# Fitting a nanobody to a bacterial methyltransferase domain protein

A surface that mixes oily and charged side chains poses a chemical problem: a binder gains by covering the oily patches, but pays for each polar group that it takes out of water and leaves without a partner. The target here, a bacterial methylated-DNA-[protein]-cysteine S-methyltransferase DNA binding domain-containing protein, offered such a site. Leucines and a methionine lay among acidic and basic residues on a helix, with loops alongside.

The target sequence: MIGPNFYERVYDFVRQVPRGQVVTYGQVAACLGAPRSSRAVGYALRALTADNDVPWHRVVNHRGQISPRYPAESPMLQRLLLEDEGVRFDTQSRIDLSVYRWHPEEAGM

The starting binder, a nanobody (VHH) of 119 residues: QVQLQESGGGLVQAGGSLRLSCAASGSISGIKAIGWYRQAPGKEREFVAAINSLGNTQYRDSVKGRFTISRDNAKNTVYLQMNSLKPEDTAVYYCAAVLLLGNTYLFYWGQGTQVTVSS

Predicted structure:
């Protein structure tokens, strides 16, 4: 269920993701009360301009992989930004979500 | 503010080499990645290569093995060595830097340098 201002709610949530940690598209959708709307999260992030305050690079797919949904922002740039924050990729270009996935319920409790 | 000054473009025959330079100045401590994009007439600007503050590199697949990005930290300069050039590499090459101030991403762009590869 996508309500009004869904894009802005995605941006507000993603702004909270700490440096060096990631979330998945599905995690964002579920936290916003729209668990079947992970694709809409991707479209919201794709709509960002290059100069923004939303750490879009910290959002990955459920396998810990960079999504090819950012044609204006290359996957190569996203990887460099994550690596600069200390996030490691394995030989299959996957992030270990058990290590790097942010758990806001635990941090906020 | 970051200023980026490119040099090294030109005309070269296919199979030849060029070396691009991008000197960064100003408030450069916030740069997280710096490198090149390119744009051919009638096409979208595309990522070519970049290096982050830790020395990690990424390349567009079509240039891997032919192009090498490197950094001279003492000169705040990034180099793109372009070998085995092909006519499809013809484009304006733009140096680009990405800064992160807090959570704000800022992109700074050079003015571009033309690379023309003749067959």
């Amino acid at each position: 269920m996508i309500g009004p201002n869904f894009y802005e709610r995605v941006y507000d949530f993603v702004r909270q993701v700490p440096r060096g940690q990631v979330v998945t598209y599905g995690q964002v959708a579920a936290c916003l009360g729209a668990p079947r709307s992970s694709r809409a999260v991707g479209y919201a992030l794709r709509a960002l301009t290059a100069d923004n305050d939303v750490p879009w690079h910290r959002v990955v797919n459920h396998r810990g992989q960079i999504s090819p949904r950012y044609p204006a922002e290359s996957p190569m740039l996203q990887r460099l930004l994550l690596e600069d924050e200390g996030v490691r990729f394995d030989t299959q270009s996957r992030i270990d979500l058990s290590v790097y996935r942010w758990h806001p319920e635990e941090a906020g409790m | 503010q970051v200023q980026l000054q490119e040099s090294g473009g030109g005309l070269v025959q296919a199979g030849g080499s060029l070396r691009l330079s991008c000197a960064a100045s100003g408030s450069i401590s916030g740069i997280k990645a710096i490198g090149w994009y390119r744009q051919a007439p009638g096409k979208e600007r595309e990522f070519v290569a970049a290096i982050n503050s830790l020395g990690n590199t990424q390349y567009r697949d079509s240039v891997k093995g032919r192009f090498t990005i490197s950094r001279d930290n003492a000169k705040n300069t990034v180099y793109l060595q372009m070998n085995s050039l092909k006519p499809e590499d013809t484009a304006v090459y733009y140096c680009a830097a990405v800064l992160l101030l807090g959570n704000t991403y800022l992109f700074y762009w050079g003015q571009g340098t033309q690379v023309t590869v003749s067959s």

All structures and binding outcomes described here were computed, and none was measured. Residues are numbered sequentially along each chain, without an antibody numbering scheme. Each trial made one or two replacements in the parent sequence, meaning the best design up to that point, and was compared with it. CDR1, CDR2 and CDR3 are the nanobody's variable loops.

## Trial 1: p.Phe107Leu

The CDR3 replacement p.Phe107Leu was predicted to weaken binding. The binder's Phe107 had rested against target Ala50, Glu73 and Leu77, while its backbone formed a hydrogen bond with target Asp51. Leucine only grazed Glu73. Nearby, binder Tyr105 lost its hydrogen bonds to target Asn52 and His57, although it gained contact with target Leu81, and binder Thr104 settled against target Asp53.

Leucine is hydrophobic like phenylalanine, but it probably lacked the reach to engage this part of the site. The starting design remained the parent sequence.

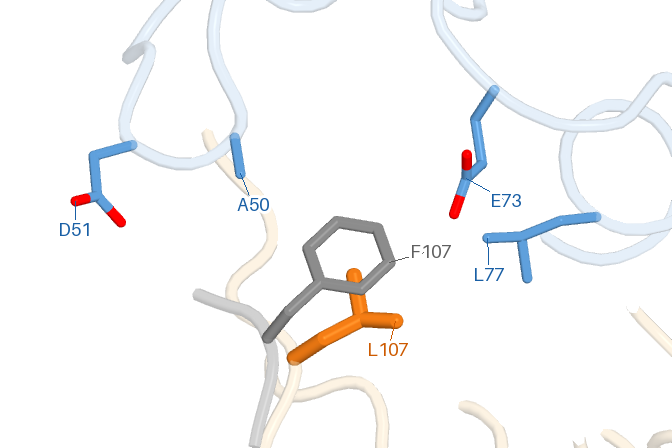
The replacement p.Phe107Leu, with the old side chain in gray, the new one in orange, and target Ala50, Asp51, Glu73 and Leu77 in blue. Throughout, dashed lines are the polar contacts of just the one model drawn; only those that persist from model to model count as bonds in the text.

## Trial 2: p.Lys32Arg and p.Thr104Gly

With p.Lys32Arg in CDR1 and p.Thr104Gly in CDR3, the nanobody was predicted to bind more tightly. Its Lys32 had made only glancing contact with target Leu81 and Asp84. Arginine lay against Asp84 and formed a salt bridge with it, despite approaching the target's positive Arg19. Binder Gly104, like the threonine before it, merely skimmed a target loop, but its neighbours Asn103 and Leu106 gained packing against target Pro55 and Asp51, respectively. Binder Gln58 lost contact with target Arg79, and binder Tyr105 lost its hydrogen bond to target His57.

Arginine's broad charged tip suits a carboxylate, and glycine may have let CDR3 settle differently. Neither was tested alone, and both were carried forward.

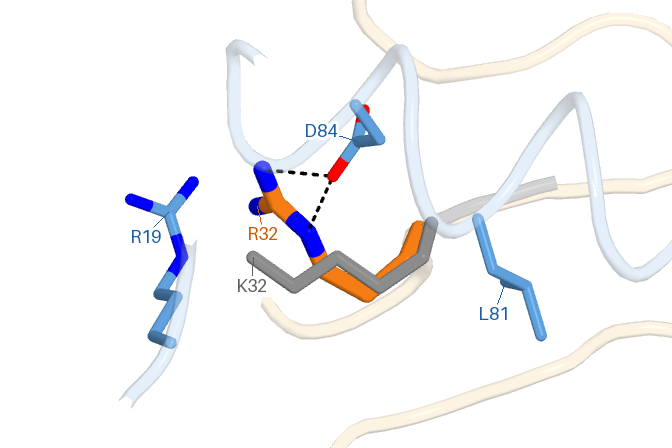
The replacement p.Lys32Arg beside target Arg19, Leu81 and Asp84.

## Trial 3: p.Ala33Val and p.Leu106Tyr

Combining p.Ala33Val in CDR1 with p.Leu106Tyr in CDR3 was predicted to strengthen binding. The binder's small Ala33 had scarcely reached target Leu77 and Leu81, whereas valine nestled against Leu77, Leu80 and Leu81 on the helix. Binder Tyr106 leaned on target Asp51 as leucine had, and binder Gln58 regained contact with target Arg79.

Better filling of the leucine patch was the likeliest explanation, though the paired change could not establish it. Both replacements entered the parent sequence.

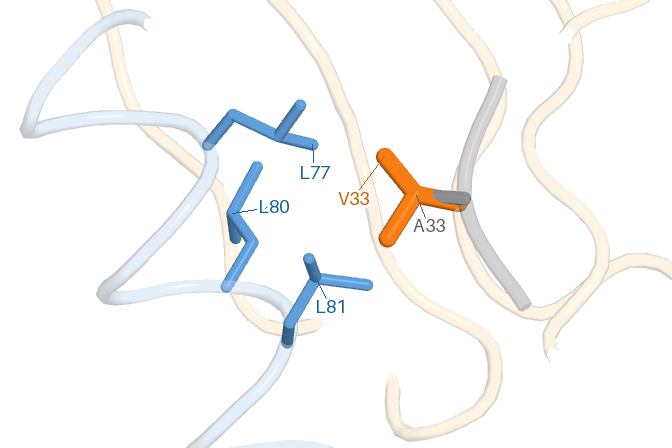
The replacement p.Ala33Val with target Leu77, Leu80 and Leu81.

## Trial 4: p.Arg32Glu and p.Phe107Lys

A variant carrying p.Arg32Glu in CDR1 and p.Phe107Lys in CDR3 was predicted to bind more weakly. Reversing the charge at binder position 32 created a salt bridge with target Arg19, but turned the bridge with target Asp84 into a meeting of negative charges. Binder Lys107 formed a salt bridge with target Glu73, giving up phenylalanine's packing and its backbone hydrogen bond to target Asp51.

New salt bridges thus did not guarantee a gain. This trial alone could not assign the loss to either replacement, and the pair was discarded.

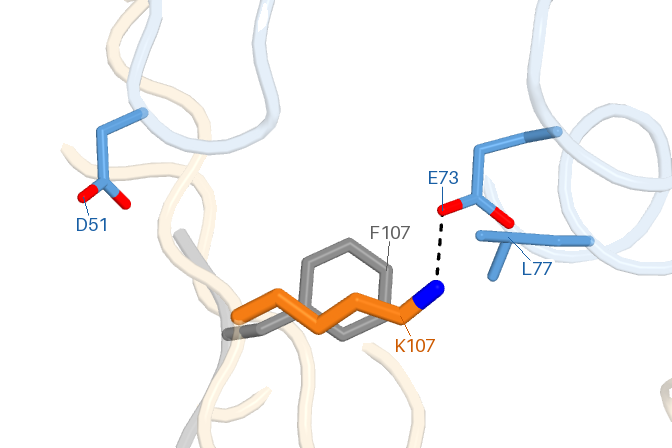
The replacement p.Phe107Lys near target Asp51, Glu73 and Leu77.

## Trial 5: p.Ser53Lys and p.Gln58Val

The CDR2 replacements p.Ser53Lys and p.Gln58Val were predicted to weaken binding greatly. Binder Ser53 had hydrogen-bonded to target Asp84 through backbone and side chain, while lysine hardly met that residue. Binder Val58 kept glutamine's contacts with target Met76 and Leu80 but not Arg79. Packing also disappeared between binder Asn52 and target Asp84, and between binder Phe107 and target Glu73.

An opposite charge was apparently no substitute for well-placed hydrogen bonds, although the shorter valine could also have contributed. Neither replacement was kept.

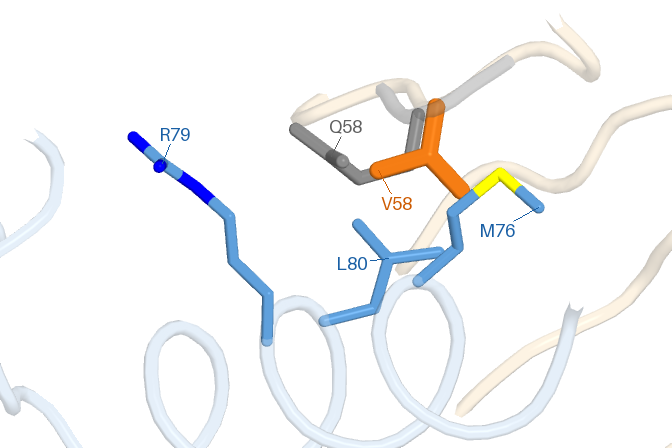
The replacement p.Gln58Val with target Met76, Arg79 and Leu80.

## Trial 6: p.Asn52Met and p.Gln58Asp

After p.Asn52Met and p.Gln58Asp, both in CDR2, the design was predicted to bind far more weakly. In the parent sequence, binder Asn52 had hydrogen-bonded to the backbone of target Leu80 and packed against Leu80 and Asp84. Binder Gln58 had lain across target Met76, Arg79 and Leu80.

The variant could not be placed reliably on the target, so its contacts were unknown. Methionine's side chain cannot donate that hydrogen bond, and aspartate would bring charge to a largely oily surface; either may have mattered. The parent sequence stood.

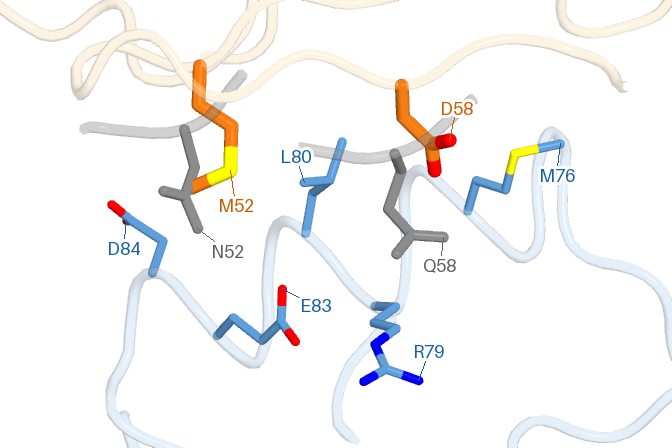
The replacements p.Asn52Met and p.Gln58Asp with target Met76, Arg79, Leu80, Glu83 and Asp84.

## Trial 7: p.Tyr105His and p.Tyr106Arg

Predicted binding was about the same with p.Tyr105His and p.Tyr106Arg in CDR3. Binder Tyr105 had shared a backbone hydrogen bond with target Asn52, hydrogen-bonded to target Trp56, and packed against Trp56 and Glu73. Histidine kept all but the Glu73 contact, adding packing against target Pro55 and hydrogen bonds to target Asn52, His57 and the Val54 backbone. Binder Arg106 preserved the contact with target Asp51.

The extra hydrogen bonds may have done little more than repay the cost of taking polar groups out of water. The pair was not adopted.

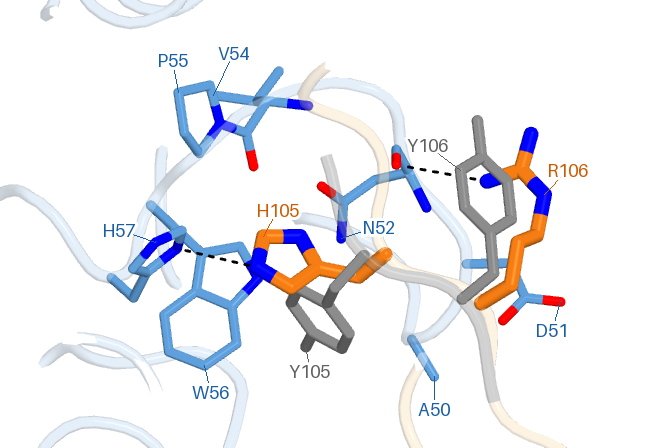
The replacements p.Tyr105His and p.Tyr106Arg beside target residues including Asp51, Asn52, Trp56 and His57.

## Trial 8: p.Gln58Met and p.Tyr105His

Pairing p.Gln58Met in CDR2 with p.Tyr105His in CDR3 was predicted to weaken binding. Methionine held on to target Met76 and Leu80 but lost Arg79. Histidine engaged the target loop much as in trial 7, though without side-chain hydrogen bonds to target Asn52 and Trp56.

Because histidine had been tolerated before, suspicion fell on the loss of binder Gln58, but the differing companion replacements left this uncertain. The parent sequence was retained.

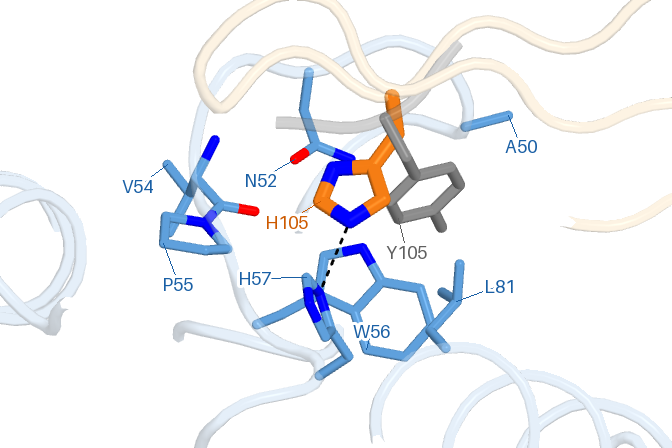
The replacement p.Tyr105His among target residues including Asn52, Val54, Pro55, Trp56 and His57.

## Trial 9: p.Val33Gln and p.Ser53Arg

The nanobody was predicted to bind much more weakly with p.Val33Gln in CDR1 and p.Ser53Arg in CDR2. Glutamine retained only Leu80 of the target leucines that valine had covered. Arginine exchanged serine's hydrogen bonds to target Asp84 for a salt bridge, and came close to the like charge of target Arg19. Binder Asn52 also lost its packing against Asp84.

A polar amide on the leucine patch and a bulky residue in serine's place were both plausible liabilities. Neither was carried forward.

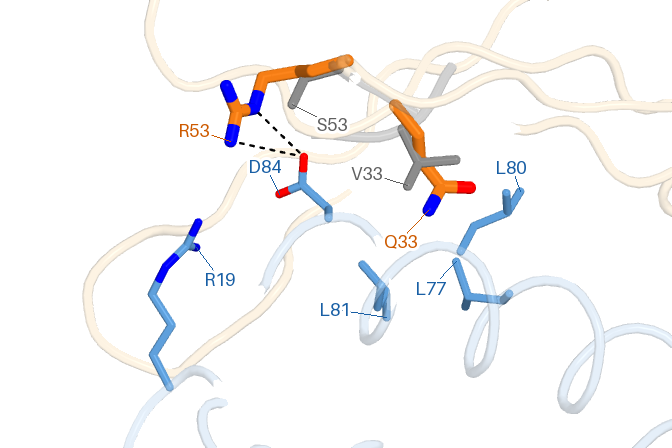
The replacements p.Val33Gln and p.Ser53Arg with target Arg19, Leu77, Leu80, Leu81 and Asp84.

## Trial 10: p.Tyr105Phe

On its own, p.Tyr105Phe in CDR3 was predicted to leave binding essentially unchanged. Without the hydroxyl, the hydrogen bond to target Trp56 vanished, but the backbone bond to target Asn52 survived. The ring left target Glu73 and lay against target Val54, Pro55, Trp56, His57 and Leu81, while binder Tyr106 lost contact with target Asp51.

The hydroxyl therefore seemed dispensable in this setting, perhaps because broader packing compensated. Tyrosine stayed in the parent sequence.

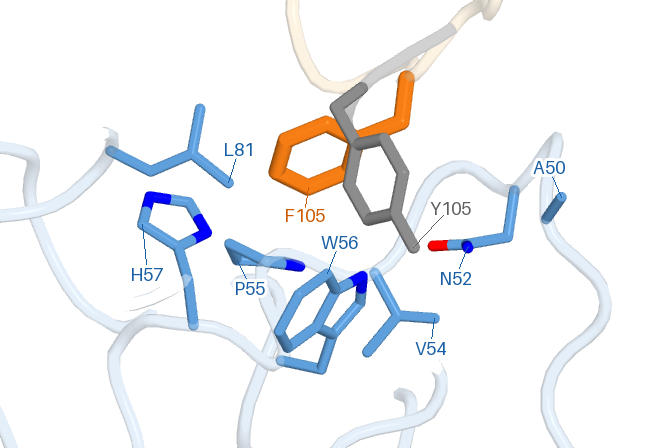
The replacement p.Tyr105Phe with target residues including Asn52, Pro55, Trp56, His57 and Leu81.

## Trial 11: p.Ser53Thr

The CDR2 variant p.Ser53Thr was predicted to bind about as tightly as the parent sequence. Threonine reproduced serine's backbone and side-chain hydrogen bonds to target Asp84 and added some packing against it.

Together with trials 5 and 9, this suggested that a small hydroxyl-bearing residue suited the position, with the extra methyl group making little difference. Serine was retained.

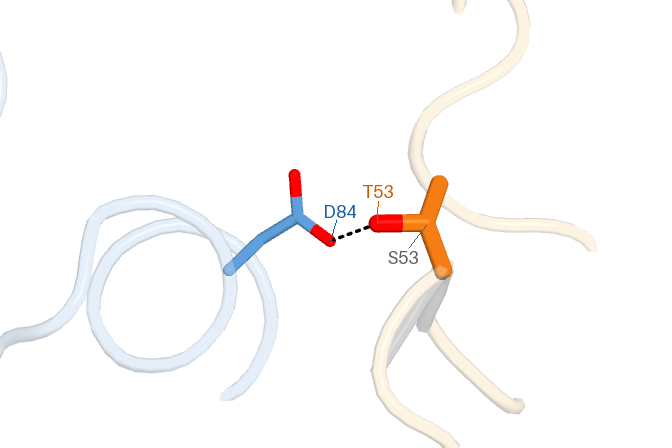
The replacement p.Ser53Thr next to target Asp84.

## Trial 12: p.Val33Ile and p.Gln58Leu

Together, p.Val33Ile in CDR1 and p.Gln58Leu in CDR2 were predicted to weaken binding sharply. Isoleucine touched the same target leucines as valine. Binder Leu58 kept target Met76 and Leu80 but lost Arg79.

These modest contact changes did not explain so large a drop. Isoleucine may have crowded the helix, or glutamine's polar tip may have mattered, since every variant lacking it had fared worse. The parent sequence was unchanged.

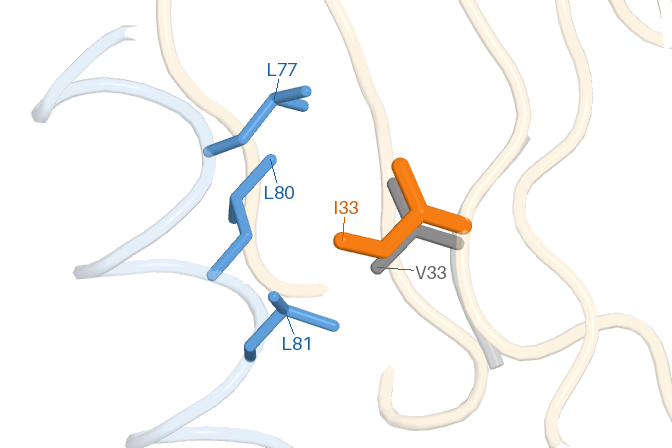
The replacement p.Val33Ile beside target Leu77, Leu80 and Leu81.

## Trial 13: p.Val33Lys

With p.Val33Lys alone in CDR1, the design was predicted to bind far more weakly. The nanobody took up a different position on the target. In place of valine's packing against target Leu77, Leu80 and Leu81, lysine hydrogen-bonded to the backbone of target Pro104 and Glu106.

Burying a long, charged side chain among leucines was probably too costly for the original arrangement to hold. Valine remained.

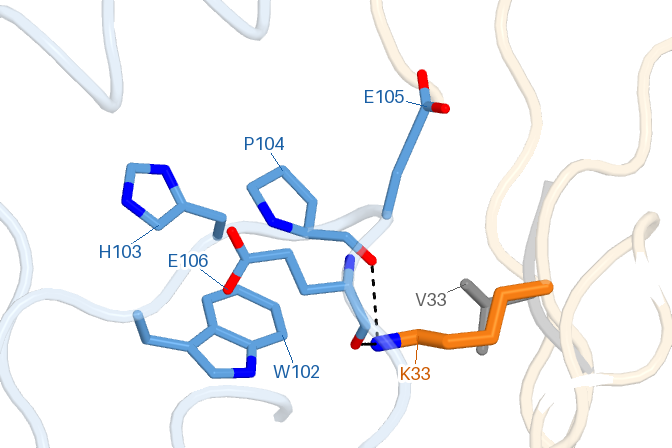
The replacement p.Val33Lys, with the old binder laid onto the new pose, near target Trp102, His103, Pro104, Glu105 and Glu106.

## Trial 14: p.Phe107Lys

Made by itself, p.Phe107Lys in CDR3 was predicted to strengthen binding. Phenylalanine's packing against target Glu73 and Leu77 and its backbone hydrogen bond to target Asp51 gave way to a salt bridge with Glu73. Lysine has the length and charge to engage that carboxylate, which may explain why it helped where leucine had not.

This variant differed from that of trial 4 only at binder position 32, implicating Glu32 in the earlier loss. Lys107 joined the parent sequence.

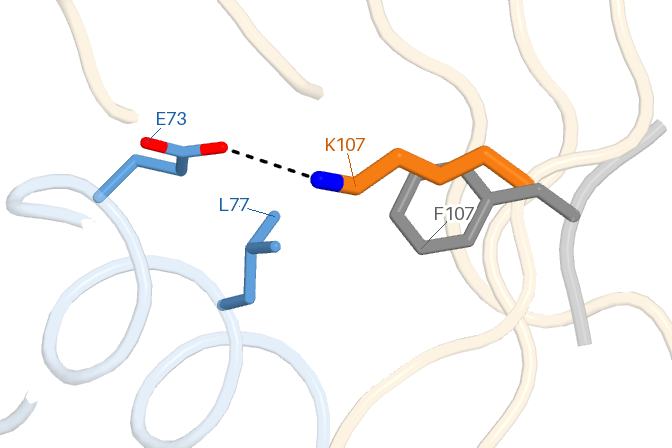
The replacement p.Phe107Lys, with the old binder laid onto the new pose, beside target Glu73 and Leu77.

## Trial 15: p.Asn52Tyr and p.Tyr105Trp

Introducing p.Asn52Tyr in CDR2 and p.Tyr105Trp in CDR3 was predicted to weaken binding severely. In the updated parent sequence, binder Tyr105 had lain against target Trp56, Ser74 and Leu77 and hydrogen-bonded to the backbone of target Ser74 and Gln78. Binder Asn52 had still been bonded to the backbone of target Leu80.

No trustworthy arrangement emerged for the variant, so contacts could not explain the loss. Either enlarged side chain might have obstructed the fit, and both were dropped.

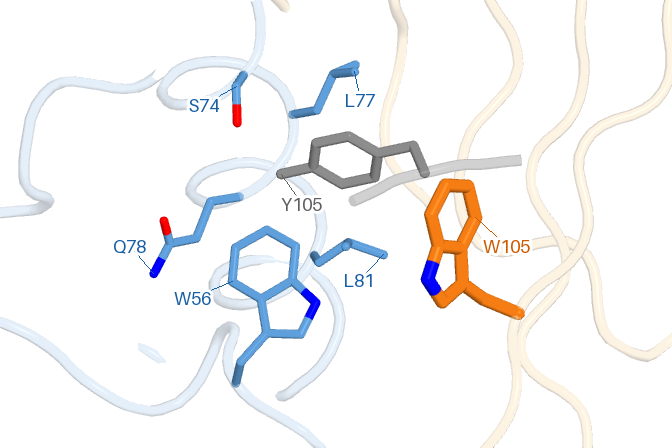
The replacement p.Tyr105Trp, with the variant laid onto the earlier design's pose, near target Trp56, Ser74, Leu77, Gln78 and Leu81.

## Trial 16: p.Thr57Ser and p.Gly102Ser

A design with p.Thr57Ser in CDR2 and p.Gly102Ser in CDR3 was predicted to bind more weakly. Binder position 57 only brushed target Leu80 with either residue. Binder Gly102 had made a backbone hydrogen bond to target Trp56, whereas serine found no lasting contact. The framework's Tyr37 also lost its hydrogen bond to target Glu73.

Glycine permits backbone shapes that other residues resist, so serine may have disturbed CDR3, although its effect was not isolated. Neither replacement was kept.

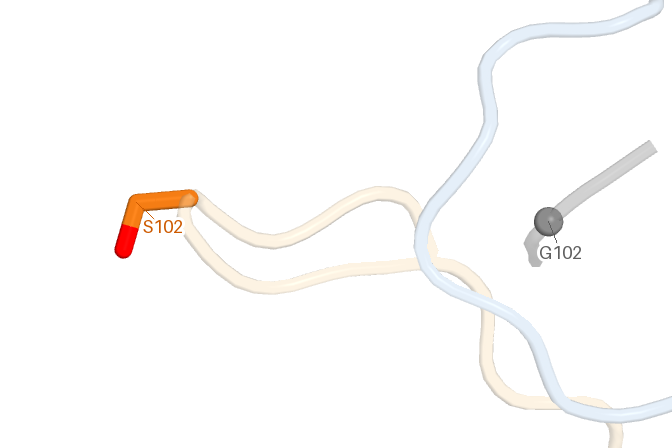
The replacement p.Gly102Ser, with the old binder laid onto the new pose and no target residue close enough to be drawn.

## What this target wants from a binder

The best design was that of trial 14, carrying p.Lys32Arg, p.Ala33Val, p.Thr104Gly, p.Leu106Tyr and p.Phe107Lys. It was predicted to bind far more tightly than the start, with a confidently modelled interface.

Its sequence: QVQLQESGGGLVQAGGSLRLSCAASGSISGIRVIGWYRQAPGKEREFVAAINSLGNTQYRDSVKGRFTISRDNAKNTVYLQMNSLKPEDTAVYYCAAVLLLGNGYYKYWGQGTQVTVSS

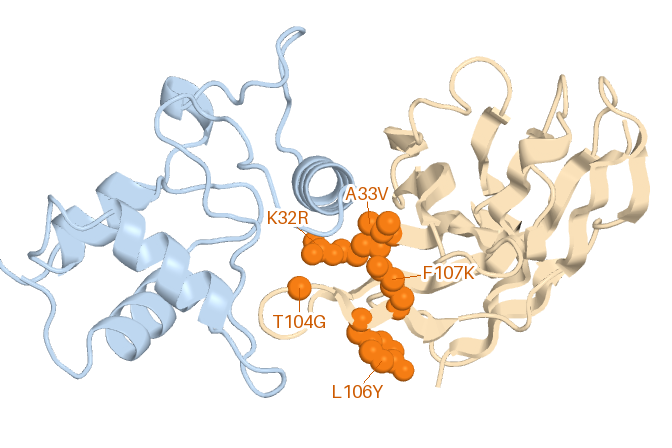
The whole final complex, with the target in pale blue, the binder in pale orange, and side chains that differ from the start as orange spheres.

The predictions favored compact hydrophobic packing on the target helix, flanked by positive charges. Binder Val33 covered target Leu80 and Leu81, and the framework's Phe47 met target Glu73 and Met76. Binder Lys107 and Tyr37 bonded to Glu73, while binder Arg32 rested on target Asp84 and, in the final model, formed its salt bridge with target Glu85.

In CDR2, they favored Asn52 for bonding to the helix backbone, serine or threonine at position 53 for target Asp84, and Gln58 over target Met76 and Leu80. In CDR3, Leu100, Gly102 and Tyr105 gathered around target Trp56, and Asn103 bonded to the backbone of target Arg46 and Leu48. Binder position 105 accepted phenylalanine, or histidine alongside Arg106, though only tested that way before Lys107 arrived.

The clearest things to avoid were lysine at binder position 33, glutamate at 32 and leucine at 107. On the less certain evidence of paired replacements, the predictions also disfavored bulky residues at 52 and 53, and the loss of Gln58 or Gly102.